# Designing a minibinder for a bacterial DUF2442 protein

The target is a bacterial protein containing a DUF2442 domain, and the chain used here may be just one domain of it.

Target sequence: MNPRVIKVQPNQDYTLTLVFTNGEVHMFDVKPYLHSGIFQELQDIPTFQAVKPILGSIQWQTGQDLCPDTLYLDSVLCSSVP

Starting binder, 92 residues: SVFEEMPEDDFNLIVNIIKAFSKETLVKELKKMGSSKLDIDNFIYVYDEVIKNGFDGKELKKFLAEEDFSDEEKESILRMMRLLVRIYRLLN

Co-folded model of the target and the binder:
């Protein structure tokens, strides 16, 4: 079972800083999703900023979510916290 | 356990949703969202334990952390709980 998200910080460039259960900090790029379906709403910066961690993943206030394995596997490791 | 790493407030929310709606209503909504039979069965197990024992969020969190779930079952339970939150937000 891959690590799960416990914290999310939206950045100004459509990226997310994610903290995982194993102490790793990753950067996840949302830009590839912004042209698809309900994710198009996230192009609005205030809407993109309205994201929270929930039960091992993330959810935007407008209802979009991502698979927790996608968040871990498709993000770039920035740092680890022991 | 992965459940121990998560804030208690997530489980408080789940308990509130479970106590606010019938099992039949929640199962119907989860099926509309495309949930598999395995996911529905795992949800029903958790639902029934919450109602039977009168769990609050702290007790639910402890129960899930102490259960001998496989990694697949843990992922299924987390997925179902996230869907419940999504359903609740859409209805409110």
């Amino acid at each position: 079972m891959n690590p799960r998200v416990i914290k999310v910080q939206p950045n100004q460039d459509y990226t997310l800083t994610l903290v995982f259960t194993n102490g790793e900090v990753h950067m996840f790029d949302v830009k590839p999703y912004l042209h698809s379906g309900i994710f198009q709403e996230l192009q609005d910066i205030p809407t993109f900023q309205a994201v929270k961690p929930i039960l091992g993943s993330i959810q935007w206030q407008t209802g979009q979510d991502l698979c927790p394995d996608t968040l871990y596997l498709d993000s770039v490791l920035c740092s680890s916290v022991p | 356990s992965v459940f121990e790493e998560m804030p208690e407030d997530d489980f408080n929310l789940i308990v509130n949703i479970i106590k606010a709606f019938s099992k039949e209503t929640l199962v119907k909504e989860l099926k509309k969202m495309g949930s598999s039979k395995l996911d529905i069965d795992n949800f029903i197990y958790v639902y029934d334990e919450v109602i039977k024992n009168g769990f609050d969020g702290k007790e639910l969190k402890k129960f899930l952390a102490e259960e001998d779930f496989s990694d697949e079952e843990k992922e299924s339970i987390l997925r179902m709980m996230r869907l419940l939150v999504r359903i609740y937000r859409l209805l409110n």

The site spans the target's N-terminal region (Met1, Arg4 to Ile6), Thr21, the strands and loops from Pro53 to Asp65, and helical Pro68. All structures and effects on binding are presumably reasonable estimates from structure prediction, and none has been measured.

Each variant is built on the best design so far, called the reference, and compared with it. Substitutions always refer to the binder. The first reference is the starting design, which has no reliable pose on the target.

## Variant 1

D10N removes a charge in helix 1, and L78I rebranches a side chain in helix 5. Neither original residue has assignable contacts. Predicted binding is reduced. The binder still cannot be placed reliably, so no contact explains the difference.

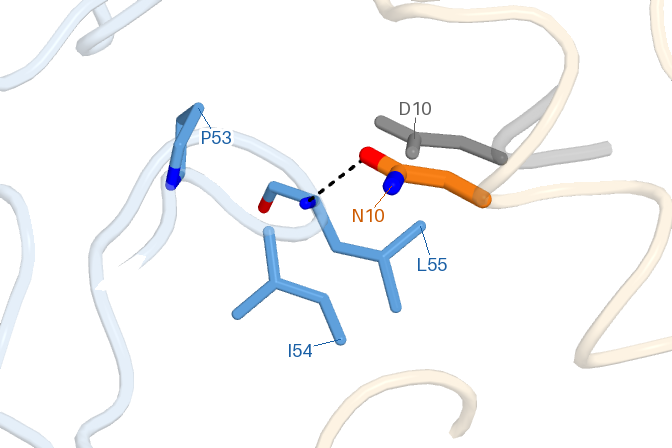
D10N near target Pro53, Ile54 and Leu55, with the old side chain gray, the new one orange and target residues blue. Only one of the repeated predictions is pictured each time, with dashes for its possible hydrogen bonds; the text goes by what most predictions agree on, which may be fewer bonds.

## Variant 2

D10E lengthens the acid and L78Y introduces an aromatic ring, at the same two positions without known partners. The pair is predicted to be harmful. The pose remains uncertain, leaving the cause open.

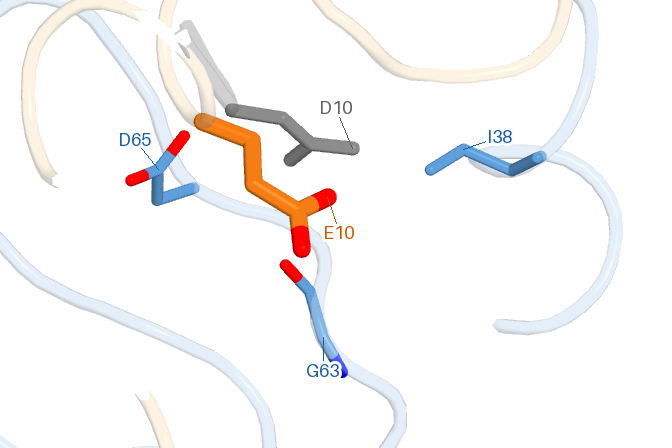
D10E near target Ile38, Gly63 and Asp65, with the old binder overlaid on the new pose.

## Variant 3

E5L changes the N-terminal loop and I44P changes helix 3, again where no contacts can be assigned. The modelled interface improves, and this becomes the reference. A pose emerges in which binder Leu5 rests against target Thr21, while Pro44 has no consistent partner. Leucine may suit the threonine's methyl group, although the proline could contribute indirectly by altering its helix.

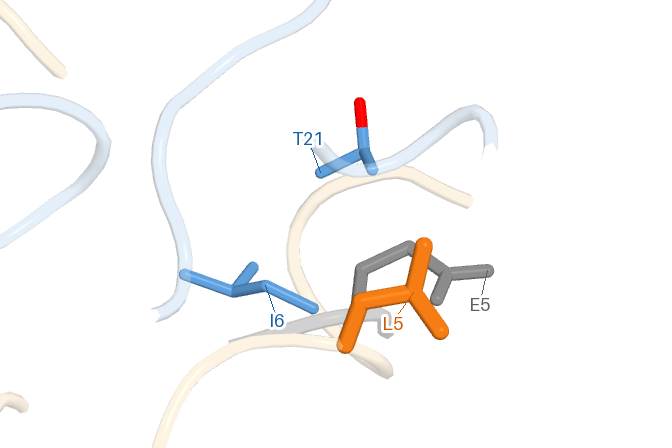
E5L with target Ile6 and Thr21.

## Variant 4

F11V shrinks a helix 1 side chain and L78F enlarges one in helix 5. Both originals contact target Leu55. The result is a large predicted loss, with no dependable pose. Valine may leave a gap beside that leucine, or the new ring may crowd it.

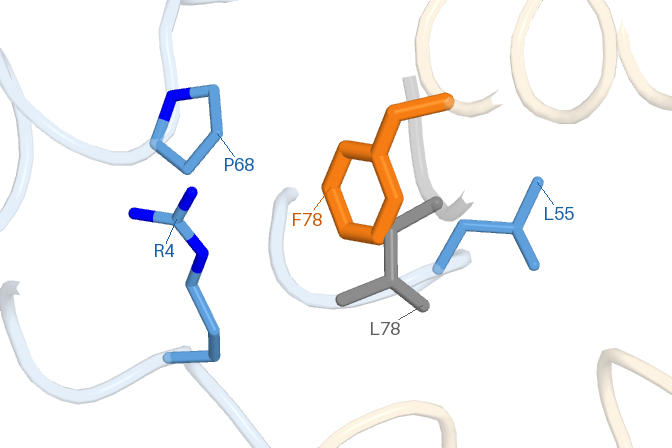
L78F with target Arg4, Leu55 and Pro68.

## Variant 5

K74M and E75D alter neighbours in helix 5. Binder Lys74 grazes target Met1, while Glu75 touches Met1, forms a salt bridge with target Arg4 and lies near the like-charged Asp69. This is expected to be a stronger binder, and both substitutions carry forward.

Asp75 keeps the bridge without the close approach to Asp69, so the shorter acid may relieve repulsion. Binder Met74 has no steady partner here, and Met6 gains contact with target Arg4. The two substitutions' contributions cannot be separated.

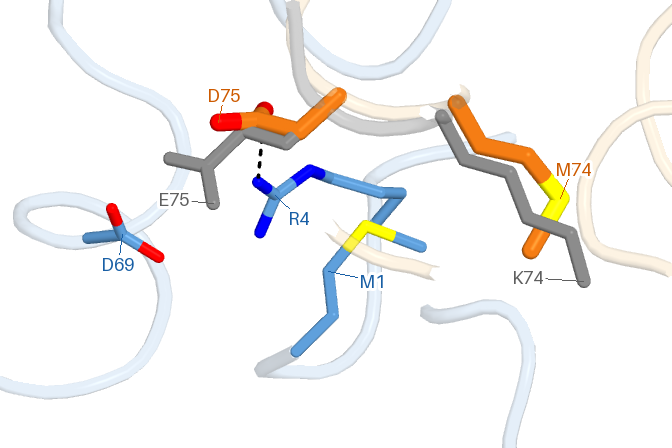
E75D and K74M with target Met1, Arg4 and Asp69.

## Variant 6

I14E in helix 1 and L78Q replace two hydrophobic neighbours of target Leu55. R86D, in helix 5, reverses a charge that pairs with target Asp65. The modelled interface deteriorates sharply and the pose becomes unreliable. Polar groups against leucine and an acid facing an acid are both plausible causes.

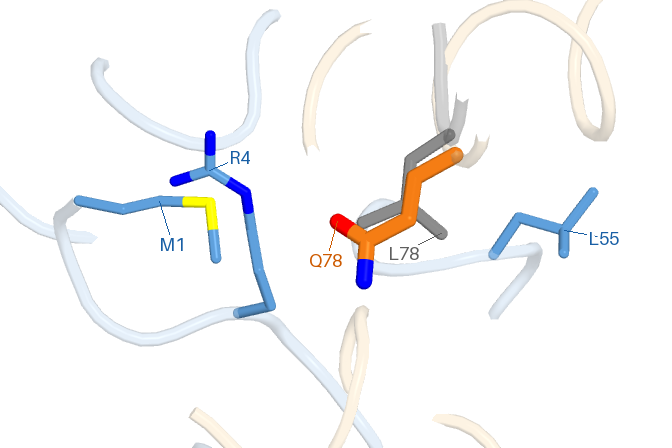
L78Q with target Met1, Arg4 and Leu55, the variant overlaid on the earlier pose.

## Variant 7

L5P replaces the residue touching target Thr21. R82W replaces a helix 5 arginine that contacts target Ile54, Leu55, Ser57 and Pro68 and hydrogen-bonds to the Leu55 backbone. Predicted binding is greatly reduced, and the binder has no secure placement. Tryptophan probably cannot reproduce arginine's flexible reach, and proline may distort the loop.

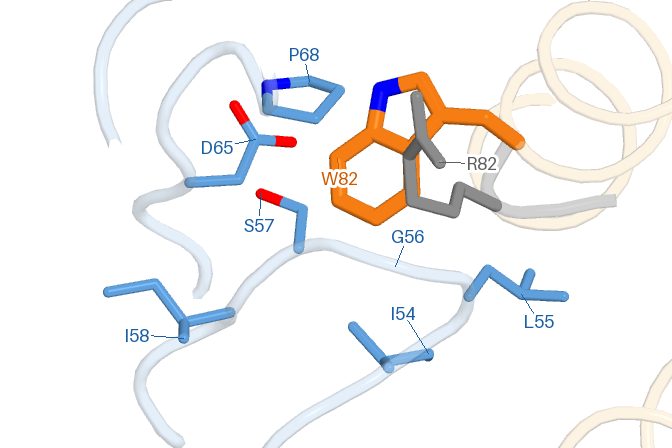
R82W with the target's Ile54 to Ile58 stretch, Asp65 and Pro68.

## Variant 8

D10E and R82K preserve charge. Binder Asp10 lies against target Ile54 and Leu55 and, like Arg82, hydrogen-bonds to the Leu55 backbone. Together they are predicted to be very harmful, leaving no trustworthy pose. Charge alone appears insufficient, perhaps because these backbone bonds require precise length and geometry.

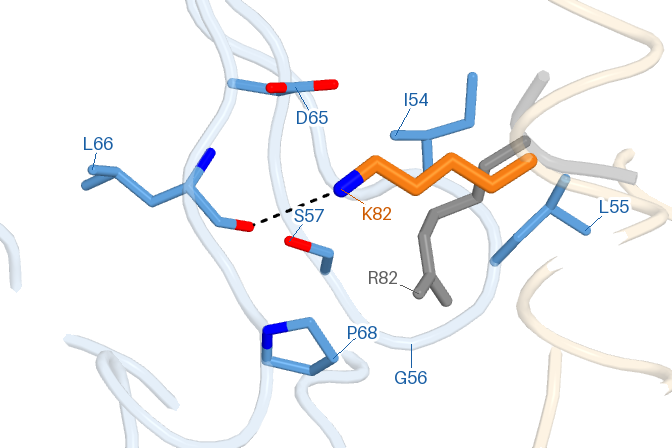
R82K with target Ile54 to Ser57, Asp65, Leu66 and Pro68.

## Variant 9

L78A trims a side chain touching target Leu55, and R79Q neutralizes its neighbour, which has no regular partner. A weaker binder is expected, though the pose survives.

Ala78 only brushes Leu55, and Gln79 still makes no steady contact. Binder Asp75 now approaches target Asp69, and Met6 loses target Arg4. Thinner packing and renewed repulsion could both contribute.

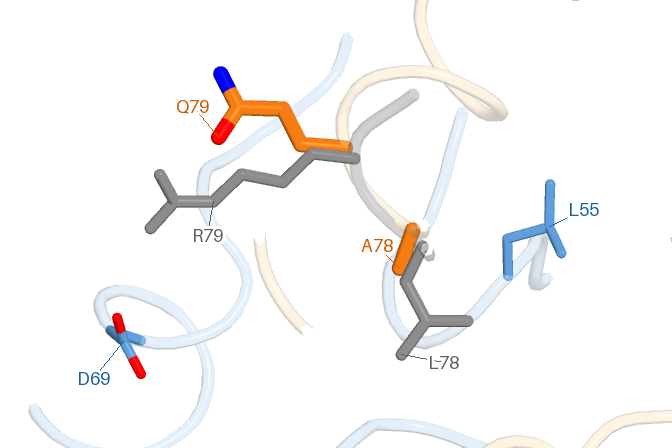
L78A and R79Q with target Leu55 and Asp69.

## Variant 10

V2K replaces a loop valine lying against target Met1 and Arg4. L13I alters a helix 1 residue that just reaches target Ile54. The predicted loss is large, and the pose is no longer reliable. Lysine may be repelled by Arg4, while isoleucine's branching could disturb the helix.

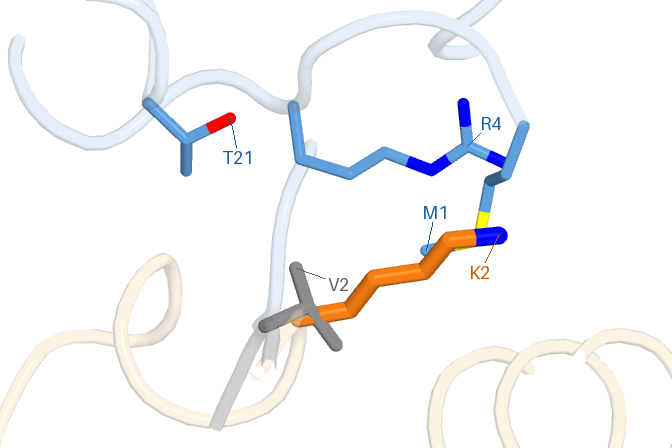
V2K with target Met1, Arg4 and Thr21, the variant overlaid on the earlier pose.

## Variant 11

Y45M changes a helix 3 residue with no steady target contact, and M81Q changes a helix 5 neighbour of target Leu55. Predicted binding is improved, making this the reference.

Gln81 still touches Leu55, and Met45 remains without a partner. Binder Met6 loses target Arg4, Phe11 loosens from Leu55, and Arg82 moves near the like-charged Arg4. These contacts do not explain the gain.

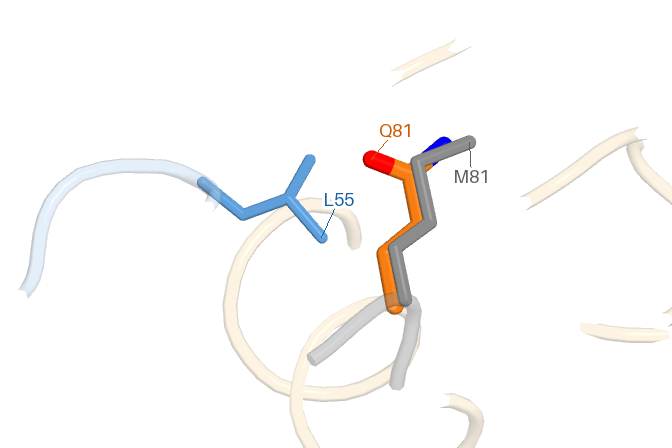
M81Q with target Leu55.

## Variant 12

F11L replaces a ring now only skimming target Leu55. R82S removes an arginine that sits near target Arg4, contacts Leu55 and Pro68, and bonds to the Leu55 backbone. A much weaker binder is expected, with no settled pose. Serine is probably too short for that bond, outweighing any relief of repulsion, though F11L may also matter.

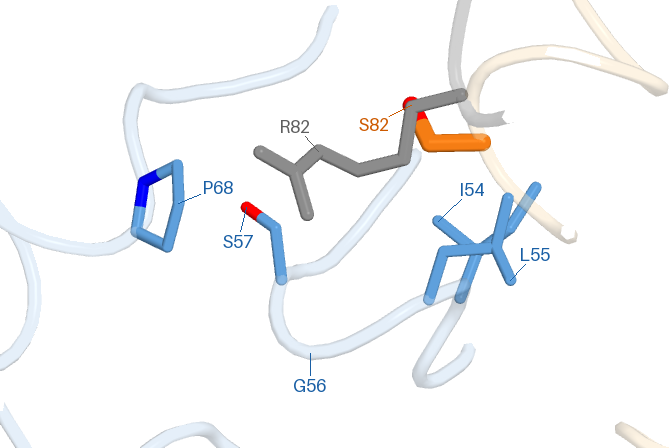
R82S with target Ile54 to Ser57 and Pro68.

## Variant 13

L5Q and M6L change loop residues that touch target Thr21 and target Leu55 and Gly56, respectively. R86K changes the salt-bridge partner of target Asp65. The combination gives a predicted gain and is carried forward.

Gln5 keeps its contact with Thr21 and adds a hydrogen bond to its backbone, which leucine's side chain cannot make. Leu6 retains Leu55, and Lys86 both bridges to and rests against Asp65. Binder Arg82 is no longer close to target Arg4. Any of these could help.

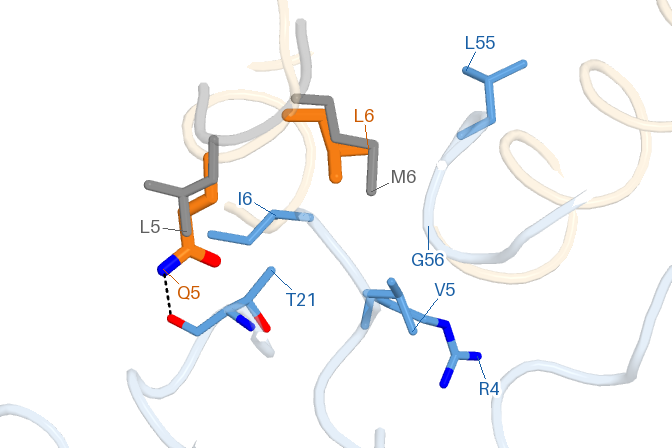
M6L and L5Q with target Arg4 to Ile6, Thr21, Leu55 and Gly56.

## Variant 14

D10H replaces the acid bonded to target Leu55's backbone, and L78W enlarges another Leu55 contact. The modelled interface deteriorates severely, leaving the placement uncertain. Histidine may miss the bond, and tryptophan may be too bulky.

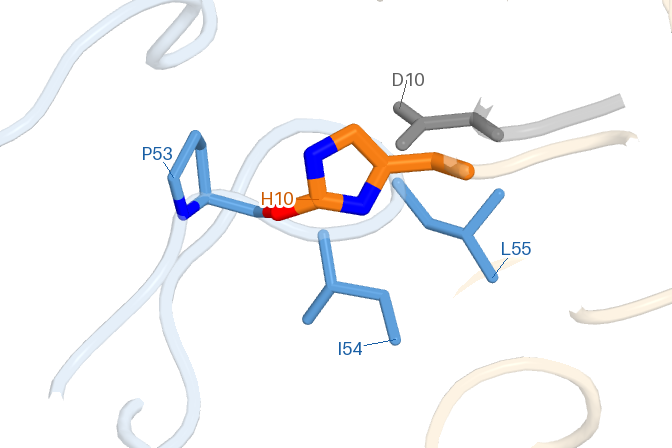
D10H with target Pro53, Ile54 and Leu55.

## Variant 15

D10M replaces the same backbone-bonding acid. R89Y replaces a helix 5 arginine that hydrogen-bonds to target Gln59 and the Trp60 backbone. This is predicted to be strongly harmful, and no reliable pose remains. Methionine is a poor hydrogen-bond acceptor and tyrosine lacks arginine's multiple donors, so two anchors may be lost.

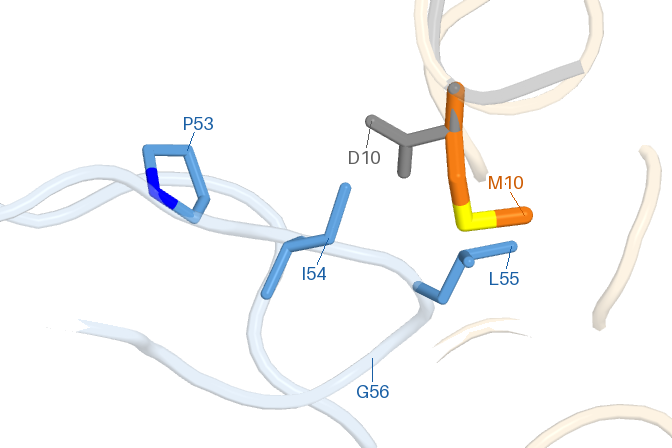
D10M with target Pro53 to Gly56, the variant overlaid on the earlier pose.

## Variant 16

L6Q makes a contact with target Leu55 polar, and D75E lengthens the acid paired with target Arg4. Predicted binding is much reduced, with an uncertain pose. Glutamine may cover Leu55 poorly, and glutamate may again approach target Asp69. Earlier designs held a pose with Glu75, so it is unlikely to be the whole explanation.

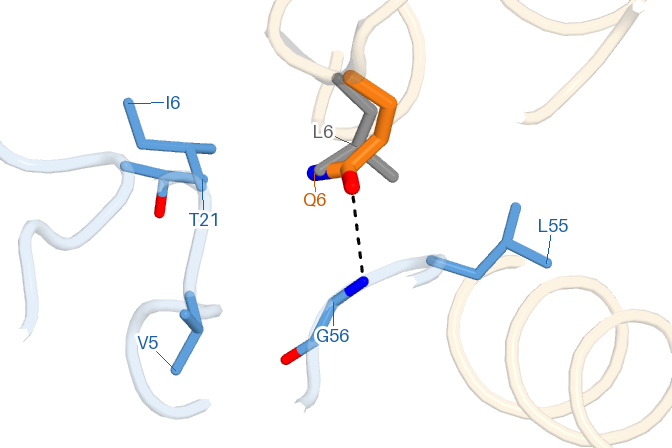
L6Q with target Val5, Ile6, Thr21, Leu55 and Gly56.

## Variant 17

F11Y and L78V alter two residues touching target Leu55. D71Q replaces a helix 5 acid that contacts target Met1 and bonds to its backbone. A large predicted loss follows, and the binder cannot be placed dependably. Poorer packing around Leu55 or a weakened hold on the target's N-terminus could be responsible.

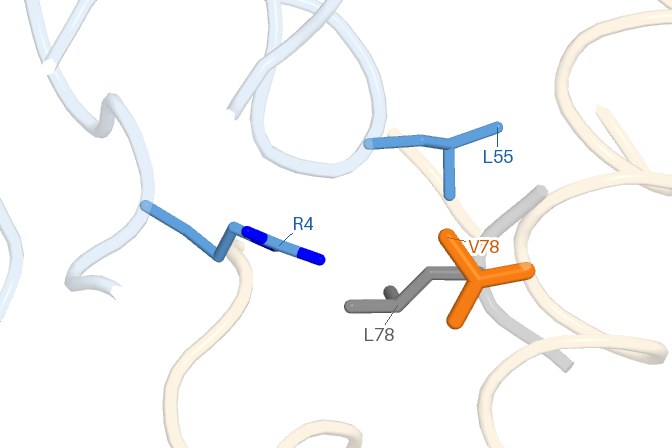
L78V with target Arg4 and Leu55.

## Variant 18

L6G, I14K and L78W change three residues that all touch target Leu55. This is expected to be a far weaker binder, without a credible pose. Removing a side chain, adding a charge and adding bulk probably disrupt the leucine's hydrophobic surroundings.

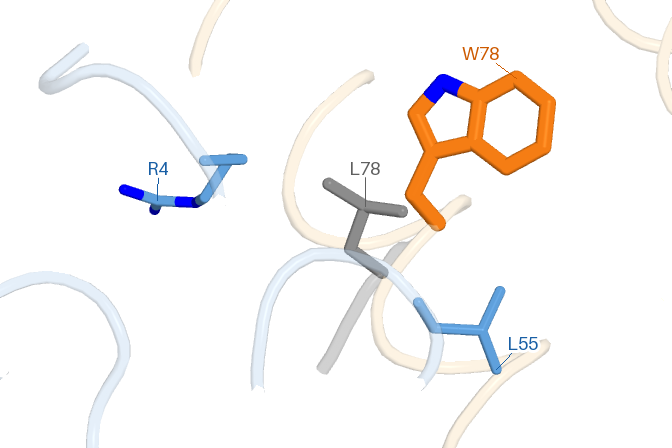
L78W with target Arg4 and Leu55, the variant overlaid on the earlier pose.

## The best design and what the target wants

Variant 13 is the best design, with a confidently modelled interface and predicted binding far better than the start. It carries E5Q, M6L, I44P, Y45M, K74M, E75D, M81Q and R86K.

Final sequence: SVFEQLPEDDFNLIVNIIKAFSKETLVKELKKMGSSKLDIDNFPMVYDEVIKNGFDGKELKKFLAEEDFSDEEMDSILRMQRLLVKIYRLLN

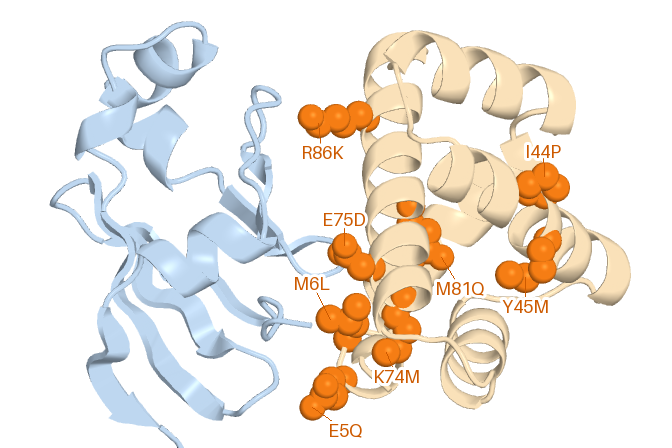
The whole final complex, with the target pale blue, the binder pale orange and side chains that differ from the start as orange spheres.

The predictions favor enclosing target Leu55 with binder Leu6, Phe11, Ile14 and Leu78, while position 81 accepts polar glutamine. Binder Asp10 and Arg82 hydrogen-bond to the Leu55 backbone, and Val85 covers target Ile54.

Around this centre, they favor a short acid at binder position 75 for target Arg4, a positive residue at 86 for Asp65, and arginine at 89 for Gln59 and Trp60. Binder Gln5 bonds to target Thr21, while Val2, Asp71 and Met74 hold target Met1.

The predictions disfavor replacing Asp10 or Arg82, resizing Leu78, making positions 6 or 14 polar, and placing like charges near target Arg4, Asp65 or Asp69. Every variant combines substitutions, so these preferences are inferences from combined effects.